# Interface chemistry of a flavin reductase minibinder

The target is a bacterial FMN-binding protein with a flavin reductase domain.

Target sequence: MSAIDKLYGPVTIVTVNVEGKMNGITVAWATRVSWHPKIVAVSIGKTRYSRELLDKADKFAVCIMGKGGREVAEYFGTVSGRNVNKFEKISYELSKSGLPIPSGTIAYLECKKTNQVEAGDHIVYFGLVEEEKVLKNEPPLVFGEGQIL

Starting binder: SAENRRLVIKMEKMTAHGLGLTKMMIKSEPTEELEEIKAEAIAILAKVRALKAKIENGELTDEEAKEQLEALAEELYELNNRIYGLAWNGGN

A model of the two together, with the target as the first chain:
């Protein structure tokens, strides 16, 4: 067992809507990195299609998944959006800024993308939190040590 | 013991689930790495099922079963990290 796997994270779906093209990807490497202003960071693999859309996006949503969202999170993590609109199969609502919020989300953050940096085989995207909403008062799904809790 | 039976059933479910996720990723965008992970998941699932049968048949003491469960749990931990590493954050 590796010590780095003790860094548990919430199971999230990072979503974008770029020129009407919606996508989302499941991310467990998401965290708050600033209080004033509120800033979050999300880490996305360089080869994922969502990374290409995030490079073009001005805004993204961080959708925190609850217990009822496990299968949704697994779908967004295992299926590429390169040739498939994932939101054709998954129910969603649009946020104030027009970002898709998939079924199973218990809270979400609407973020303005401010910058990005390379971190090995990933890009870390920083988002200034402009809106937030709690949809259901329950603990999120958590990932760590090779398992969802 | 009841704890050992509970654990091996949980491990079987986790391993079968991980194999299913791997197959979905292969169907979406196949790679040689995913095929290797699939083969490993099949092998681990066979080991978990064999251990489950031995526990159900009373072929092991509680301590023998616990030791084998701990060894398989380490294999499953490594397998699941690879699977979820690809599924959650866009790959390796």

All structures and effects on binding described here are computed rather than measured.

## Helix 1 and the binder's C-terminal end

Problem: Is L21I+Y84R predicted to compromise binding?

Solution: Yes, severely. In the starting binder, L21 on helix 1 rests against target E74 and T78, and Y84 on helix 3 against target F143 and I148. The variant cannot be placed reliably, so its contacts offer no explanation. The starting binder remains the working design.

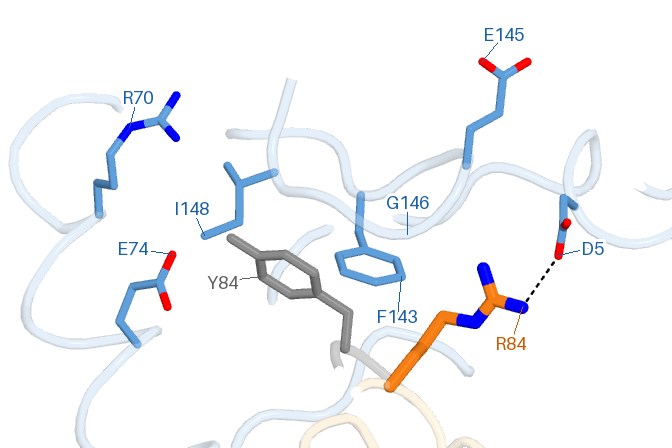
Y84R near target E74, F143 and I148, with the old side chain gray, the new one orange and target residues blue. Here and below, any dashes link polar atoms that lie close in one sampled model; the text follows the consensus of the predictions, so the two can differ.

Problem: Does W88F improve predicted affinity?

Solution: Yes, it improves. At the end of helix 3, phenylalanine keeps tryptophan's contacts with target V11, T26, A73, E74, F143 and I148, while its backbone hydrogen bond moves from target V27 to A28. Binder Y84 gains a hydrogen bond to target E74. The smaller ring may fit this largely nonpolar pocket more comfortably. W88F joins the working design.

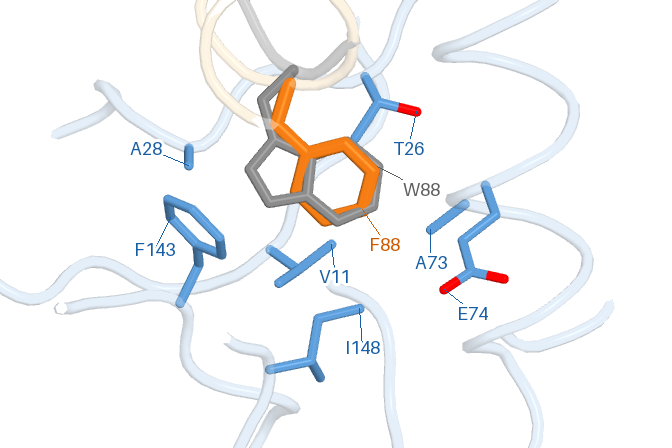
W88F among target V11, T26, A73, F143 and I148.

Problem: Should M25I+N89D be considered a gain-of-binding variant?

Solution: No, it is predicted to lose binding. Binder position 25, on helix 1, touches target T78 either way. In the C-terminal loop, D89 gives up asparagine's hydrogen bond and packing with target W29, bonding instead to target G45 and H122. Losing W29 may be costly, though neither substitution is tested alone. Both are dropped.

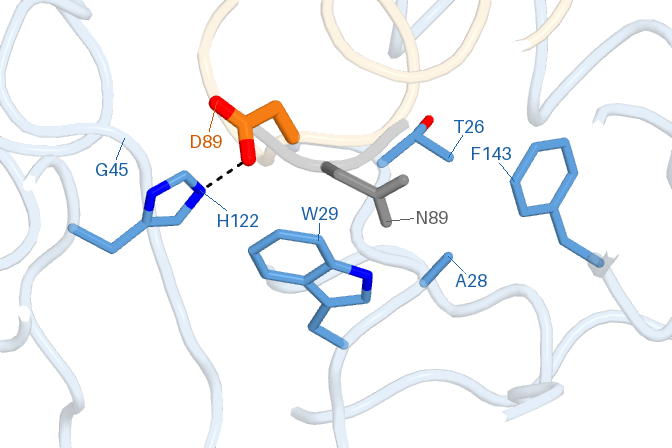
N89D near target W29, G45 and H122.

Problem: True or false: with K23E+L86K, the binder is expected to bind less well than the working design.

Solution: False; predicted binding is about the same. Binder position 23, on helix 1, has no lasting target contact with either charge. On helix 3, L86 offers a backbone hydrogen bond to target R48, whereas K86 only grazes target G77. Neither side chain seems important, and the working design stands.

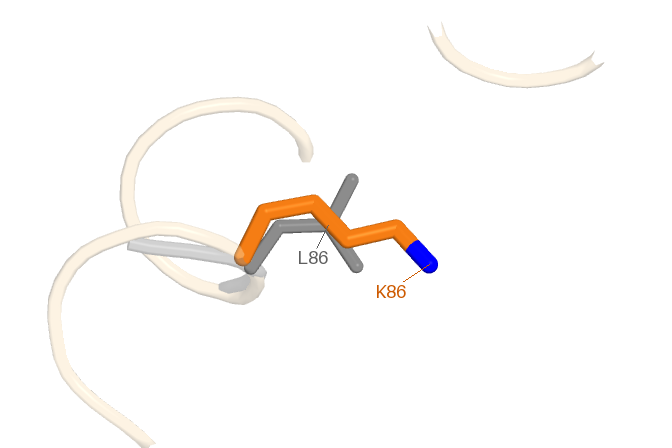
L86K, with no target residue close enough to draw.

Problem: How does E78L affect predicted recognition of the target?

Solution: Recognition looks essentially the same. Neither glutamate nor leucine at this helix 3 position engages the target consistently, so the added hydrophobic surface presumably has nothing to cover. The binder keeps E78.

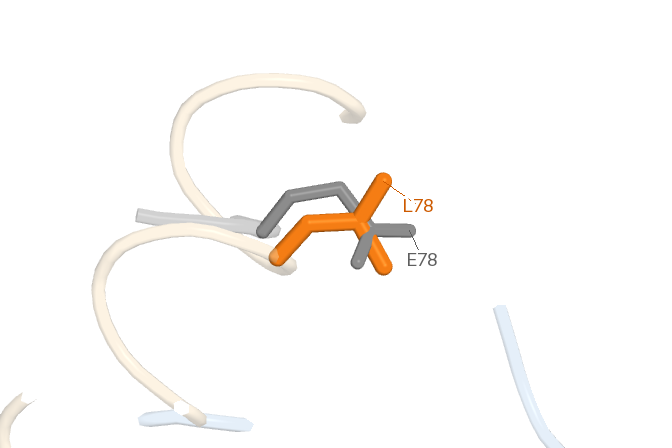
E78L, with no target residue near enough to show.

Problem: Is H17Y+G90Y a stronger predicted binder than the working design?

Solution: No, weaker. On helix 1, Y17 preserves histidine's hydrogen bond and packing with target E74. In the loop, Y90 loses glycine's backbone bond to target G45 and reaches target D5, W29 and F143. Binder N81 meanwhile loses its hydrogen bonds to target D5 and G146. The new loop ring may displace useful interactions, although H17Y could contribute. Neither is kept.

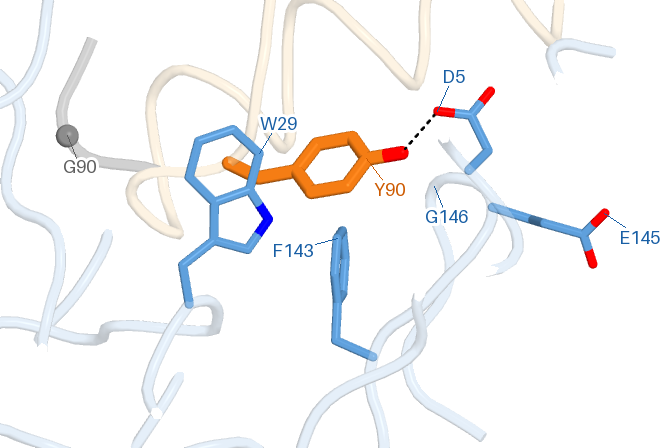
G90Y near target D5, W29 and F143, with the old binder laid onto the new pose.

Problem: Does A87L+G91K compromise modelled binding?

Solution: Yes, it does. Binder A87, on helix 3, and G91, in the loop, only brush the target. L87 presses against target T26, E74, G77 and T78, and K91 makes a backbone bond to target Y49. However, binder F88 shifts toward target V27 and A28 and away from E74 and I148. Extra bulk may unseat that ring, so new contacts need not help. The pair is discarded.

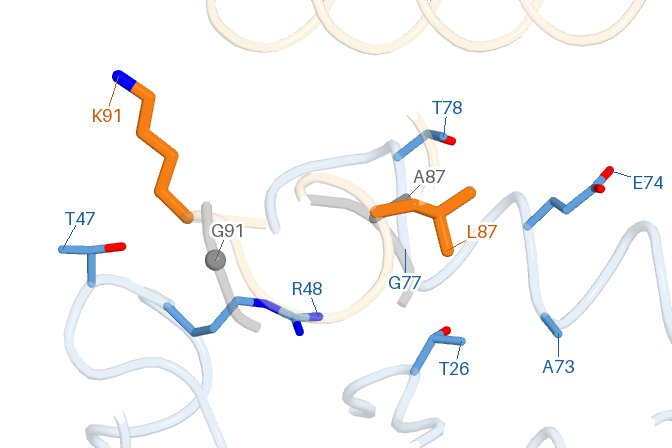
A87L+G91K near target T26, R48, E74, G77 and T78.

## The helix faces and the loop after helix 1

Problem: Would E29T+Y77W raise the computed affinity?

Solution: No, it drops. Binder E29, in the loop after helix 1, hydrogen-bonds to target S80 and forms a salt bridge with target R82; short, neutral threonine only skims S80. On helix 3, Y77 touches target M1 and E145 and hydrogen-bonds to S2 and D5, whereas W77 finds no stable partner. Either loss could explain the decline, and both substitutions are left behind.

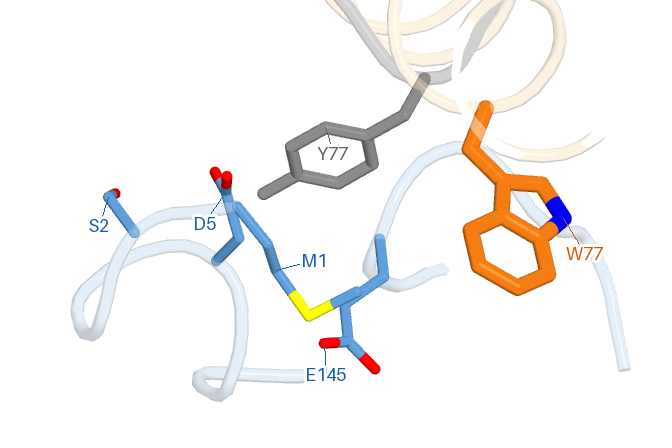
Y77W near target M1, S2, D5 and E145.

Problem: Does L21F count as a predicted gain-of-binding variant?

Solution: No, it loses a great deal. F21 still meets target E74 and T78, but its neighbors suffer: binder H17 stops packing against target E74, and binder Y84 loses its bond to that glutamate and its contact with target I148. Leucine's shape probably lets these side chains settle together in a way the rigid ring does not. L21 stays.

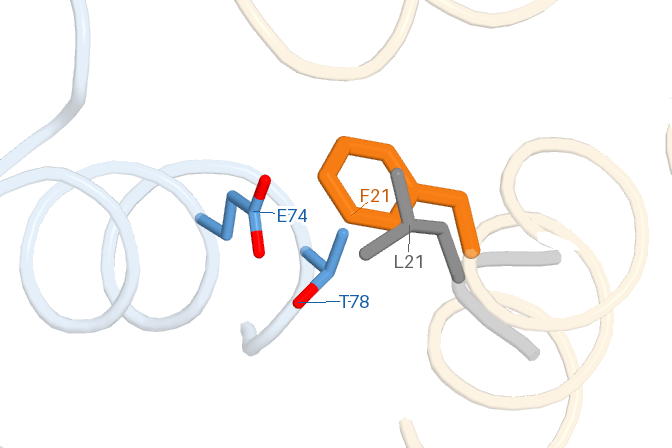
L21F beside target E74 and T78.

Problem: True or false: M24Q leaves predicted binding weaker than in the working design.

Solution: False; it binds about as well in the model. On helix 1, glutamine retains methionine's contact with target T78 and adds V79. This site apparently tolerates a polar side chain of similar length. With no clear gain, M24 remains.

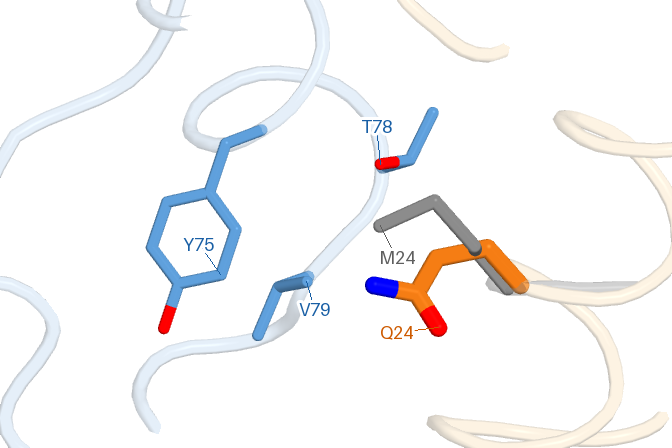
M24Q near target Y75, T78 and V79.

Problem: What effect is L21Y+Y84F expected to have on recognition?

Solution: Predicted recognition suffers badly. Binder Y21 hydrogen-bonds to target E74, while binder H17 loses its hold on that residue. F84 lacks the hydroxyl that bonded to target E74, and it exchanges target I148 for G146. The result echoes L21F, so a ring at position 21 could be enough to explain it, leaving the hydroxyl's value uncertain. Neither substitution is adopted.

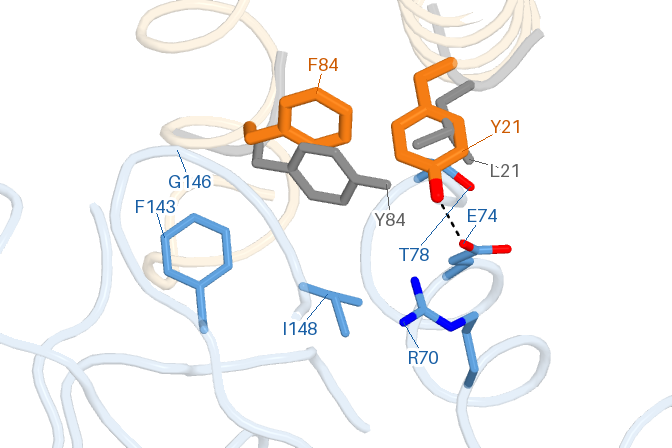
L21Y+Y84F near target E74, T78, F143 and I148.

## Helix 3 and the contacts beside it

Problem: Is the L86T variant modelled as stronger than the working design?

Solution: No, roughly equivalent. Binder T86 keeps the hydrogen bond to target R48, which comes from the backbone and so needs no particular side chain. As with lysine earlier, the position looks permissive. L86 is retained.

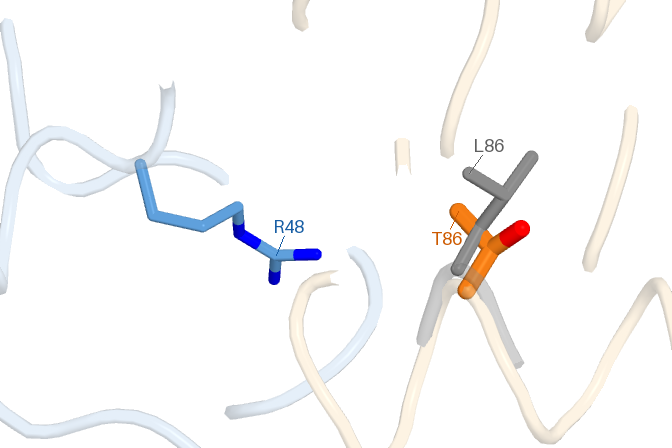
L86T beside target R48.

Problem: Is binding expected to be compromised by Y84K+L86S?

Solution: Yes, the predicted loss is large. Binder K84 still touches target F143, but loses tyrosine's contact with I148 and its hydrogen bond to target E74. Binder S86 makes only glancing contact with target R48 and G77. Since position 86 has tolerated other polar residues, Y84K is the likelier cause: a flexible, charged chain probably covers this nonpolar patch poorly. The working design is unchanged.

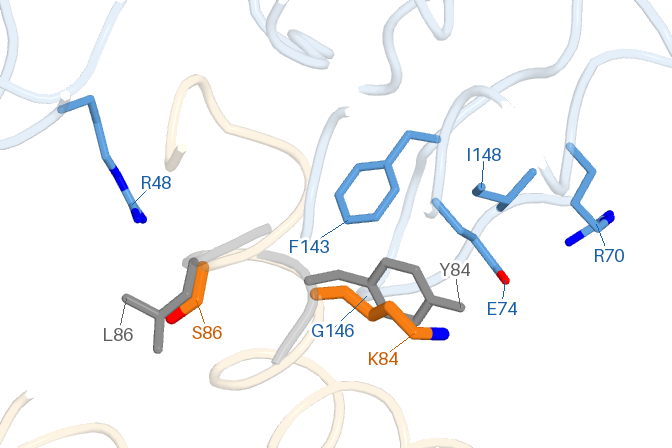
Y84K+L86S near target R48, E74, F143 and I148.

Problem: Can H17Y+Y77H improve the predicted affinity?

Solution: No, affinity falls. Binder Y17 still hydrogen-bonds to target E74 but now leans against Q147. The shorter H77 touches only target S2, giving up tyrosine's hydrogen bonds, and binder N81 loses its bonds to target D5 and G146. N81 suffered the same loss in the other H17Y variant, so the shared substitution may be partly responsible. Both are set aside.

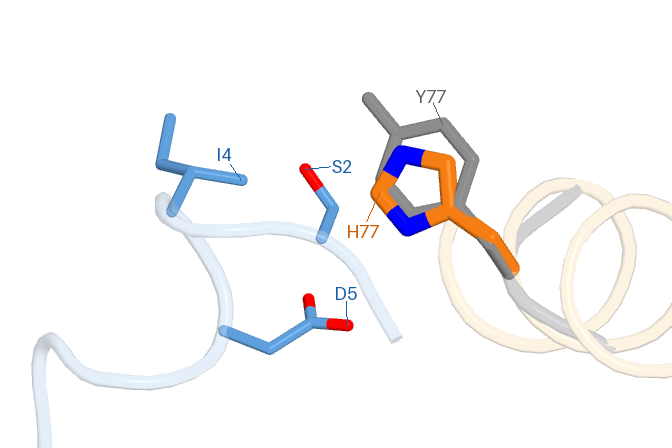
Y77H near target S2, I4 and D5, with the old binder overlaid on the new pose.

Problem: Should E74S+Y77R be classed as a gain-of-binding variant?

Solution: Yes, it is predicted to gain binding. On helix 3, the binder's own E74 hydrogen-bonds to the backbone of target M1; S74 does not, but binder E78 takes over that role. R77 leaves tyrosine's partners near the target's N-terminus, bonds to the backbone of target E145 and lies against Q147. Removing a negative charge and adding a positive one may suit the region around target D5 and E145, though no salt bridge appears. The credit cannot be divided, and both substitutions enter the working design.

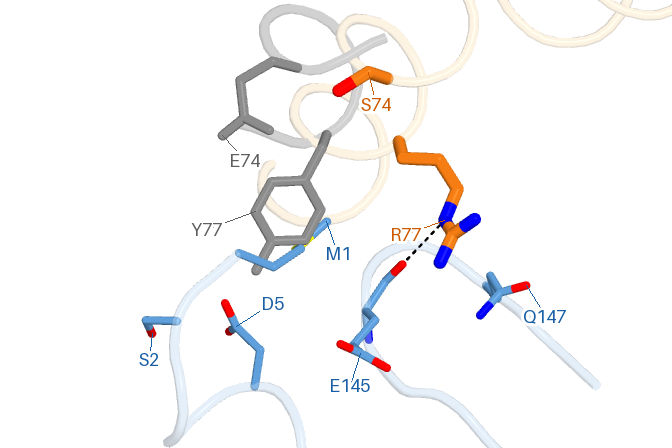
E74S+Y77R near target M1, D5, E145 and Q147.

Problem: True or false: with F88L, modelled binding falls below that of the working design.

Solution: True, and by a wide margin. Binder L88 keeps the backbone bond to target A28 and still touches T26, F143 and I148, but no longer reaches target V11, A73 or E74. Leucine probably underfills the pocket, making phenylalanine the best fit of the residues tried. F88 stays.

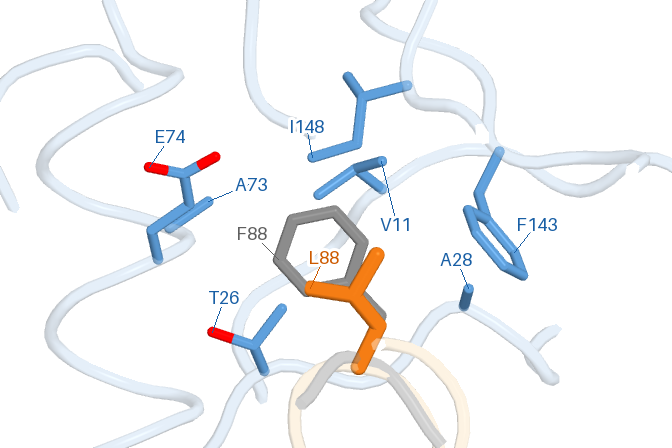
F88L among target V11, T26, A73, F143 and I148.

Problem: How does M25F+S28E change the binder's predicted recognition of the target?

Solution: Recognition suffers greatly. On helix 1, F25 keeps methionine's contact with target T78, but binder L21 loses its own. S28 hydrogen-bonds to the backbone of target T78 and S80, whereas E28 merely rests against V79. The larger residues may push the helix off this surface, and glutamate cannot replace serine as a hydrogen-bond donor. Their separate effects are unknown, and neither is kept.

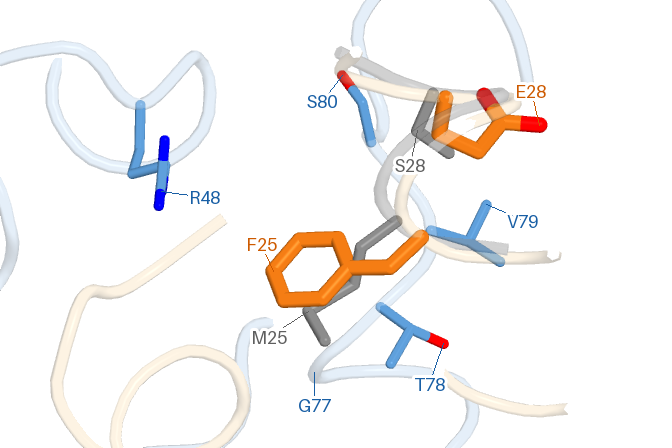
M25F+S28E near target T78, V79 and S80.

## What the target favors

The best design carries E74S+Y77R+W88F. It has a confidently modelled interface and is predicted to bind far better than the starting binder.

Final binder: SAENRRLVIKMEKMTAHGLGLTKMMIKSEPTEELEEIKAEAIAILAKVRALKAKIENGELTDEEAKEQLEALASELRELNNRIYGLAFNGGN

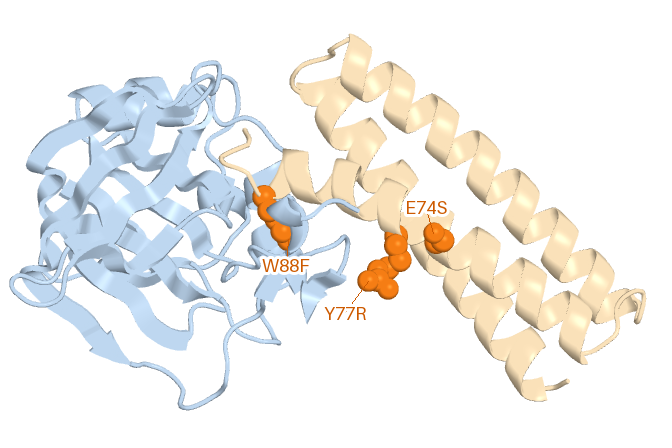
The whole final complex, with the target pale blue, the binder pale orange and side chains that differ from the start as orange spheres.

The predictions favor phenylalanine at binder position 88, filling the pocket lined by target V11, T26, A73, F143 and I148; tryptophan does less well and leucine much worse. They also favor leucine at binder position 21, against target E74 and T78. Binder Y84 covers target F143 and I148 and, like binder H17, hydrogen-bonds to target E74, although replacements at 84 and 17 were only tried in pairs.

Around this core, the models prefer binder R77 together with S74, and retain N81 for its hydrogen bonds to target D5 and G146. Evidence from paired substitutions suggests keeping binder M25, a small hydrogen-bond donor at 28, N89 against target W29, and small residues at 87, 90 and 91. Binder positions 23, 24 and 86 look tolerant. So did 78, but it was tested before it engaged target M1.

The predictions argue against rings at binder position 21, long positive side chains at 84, and added bulk that wins new contacts while disturbing binder N81, Y84 or F88.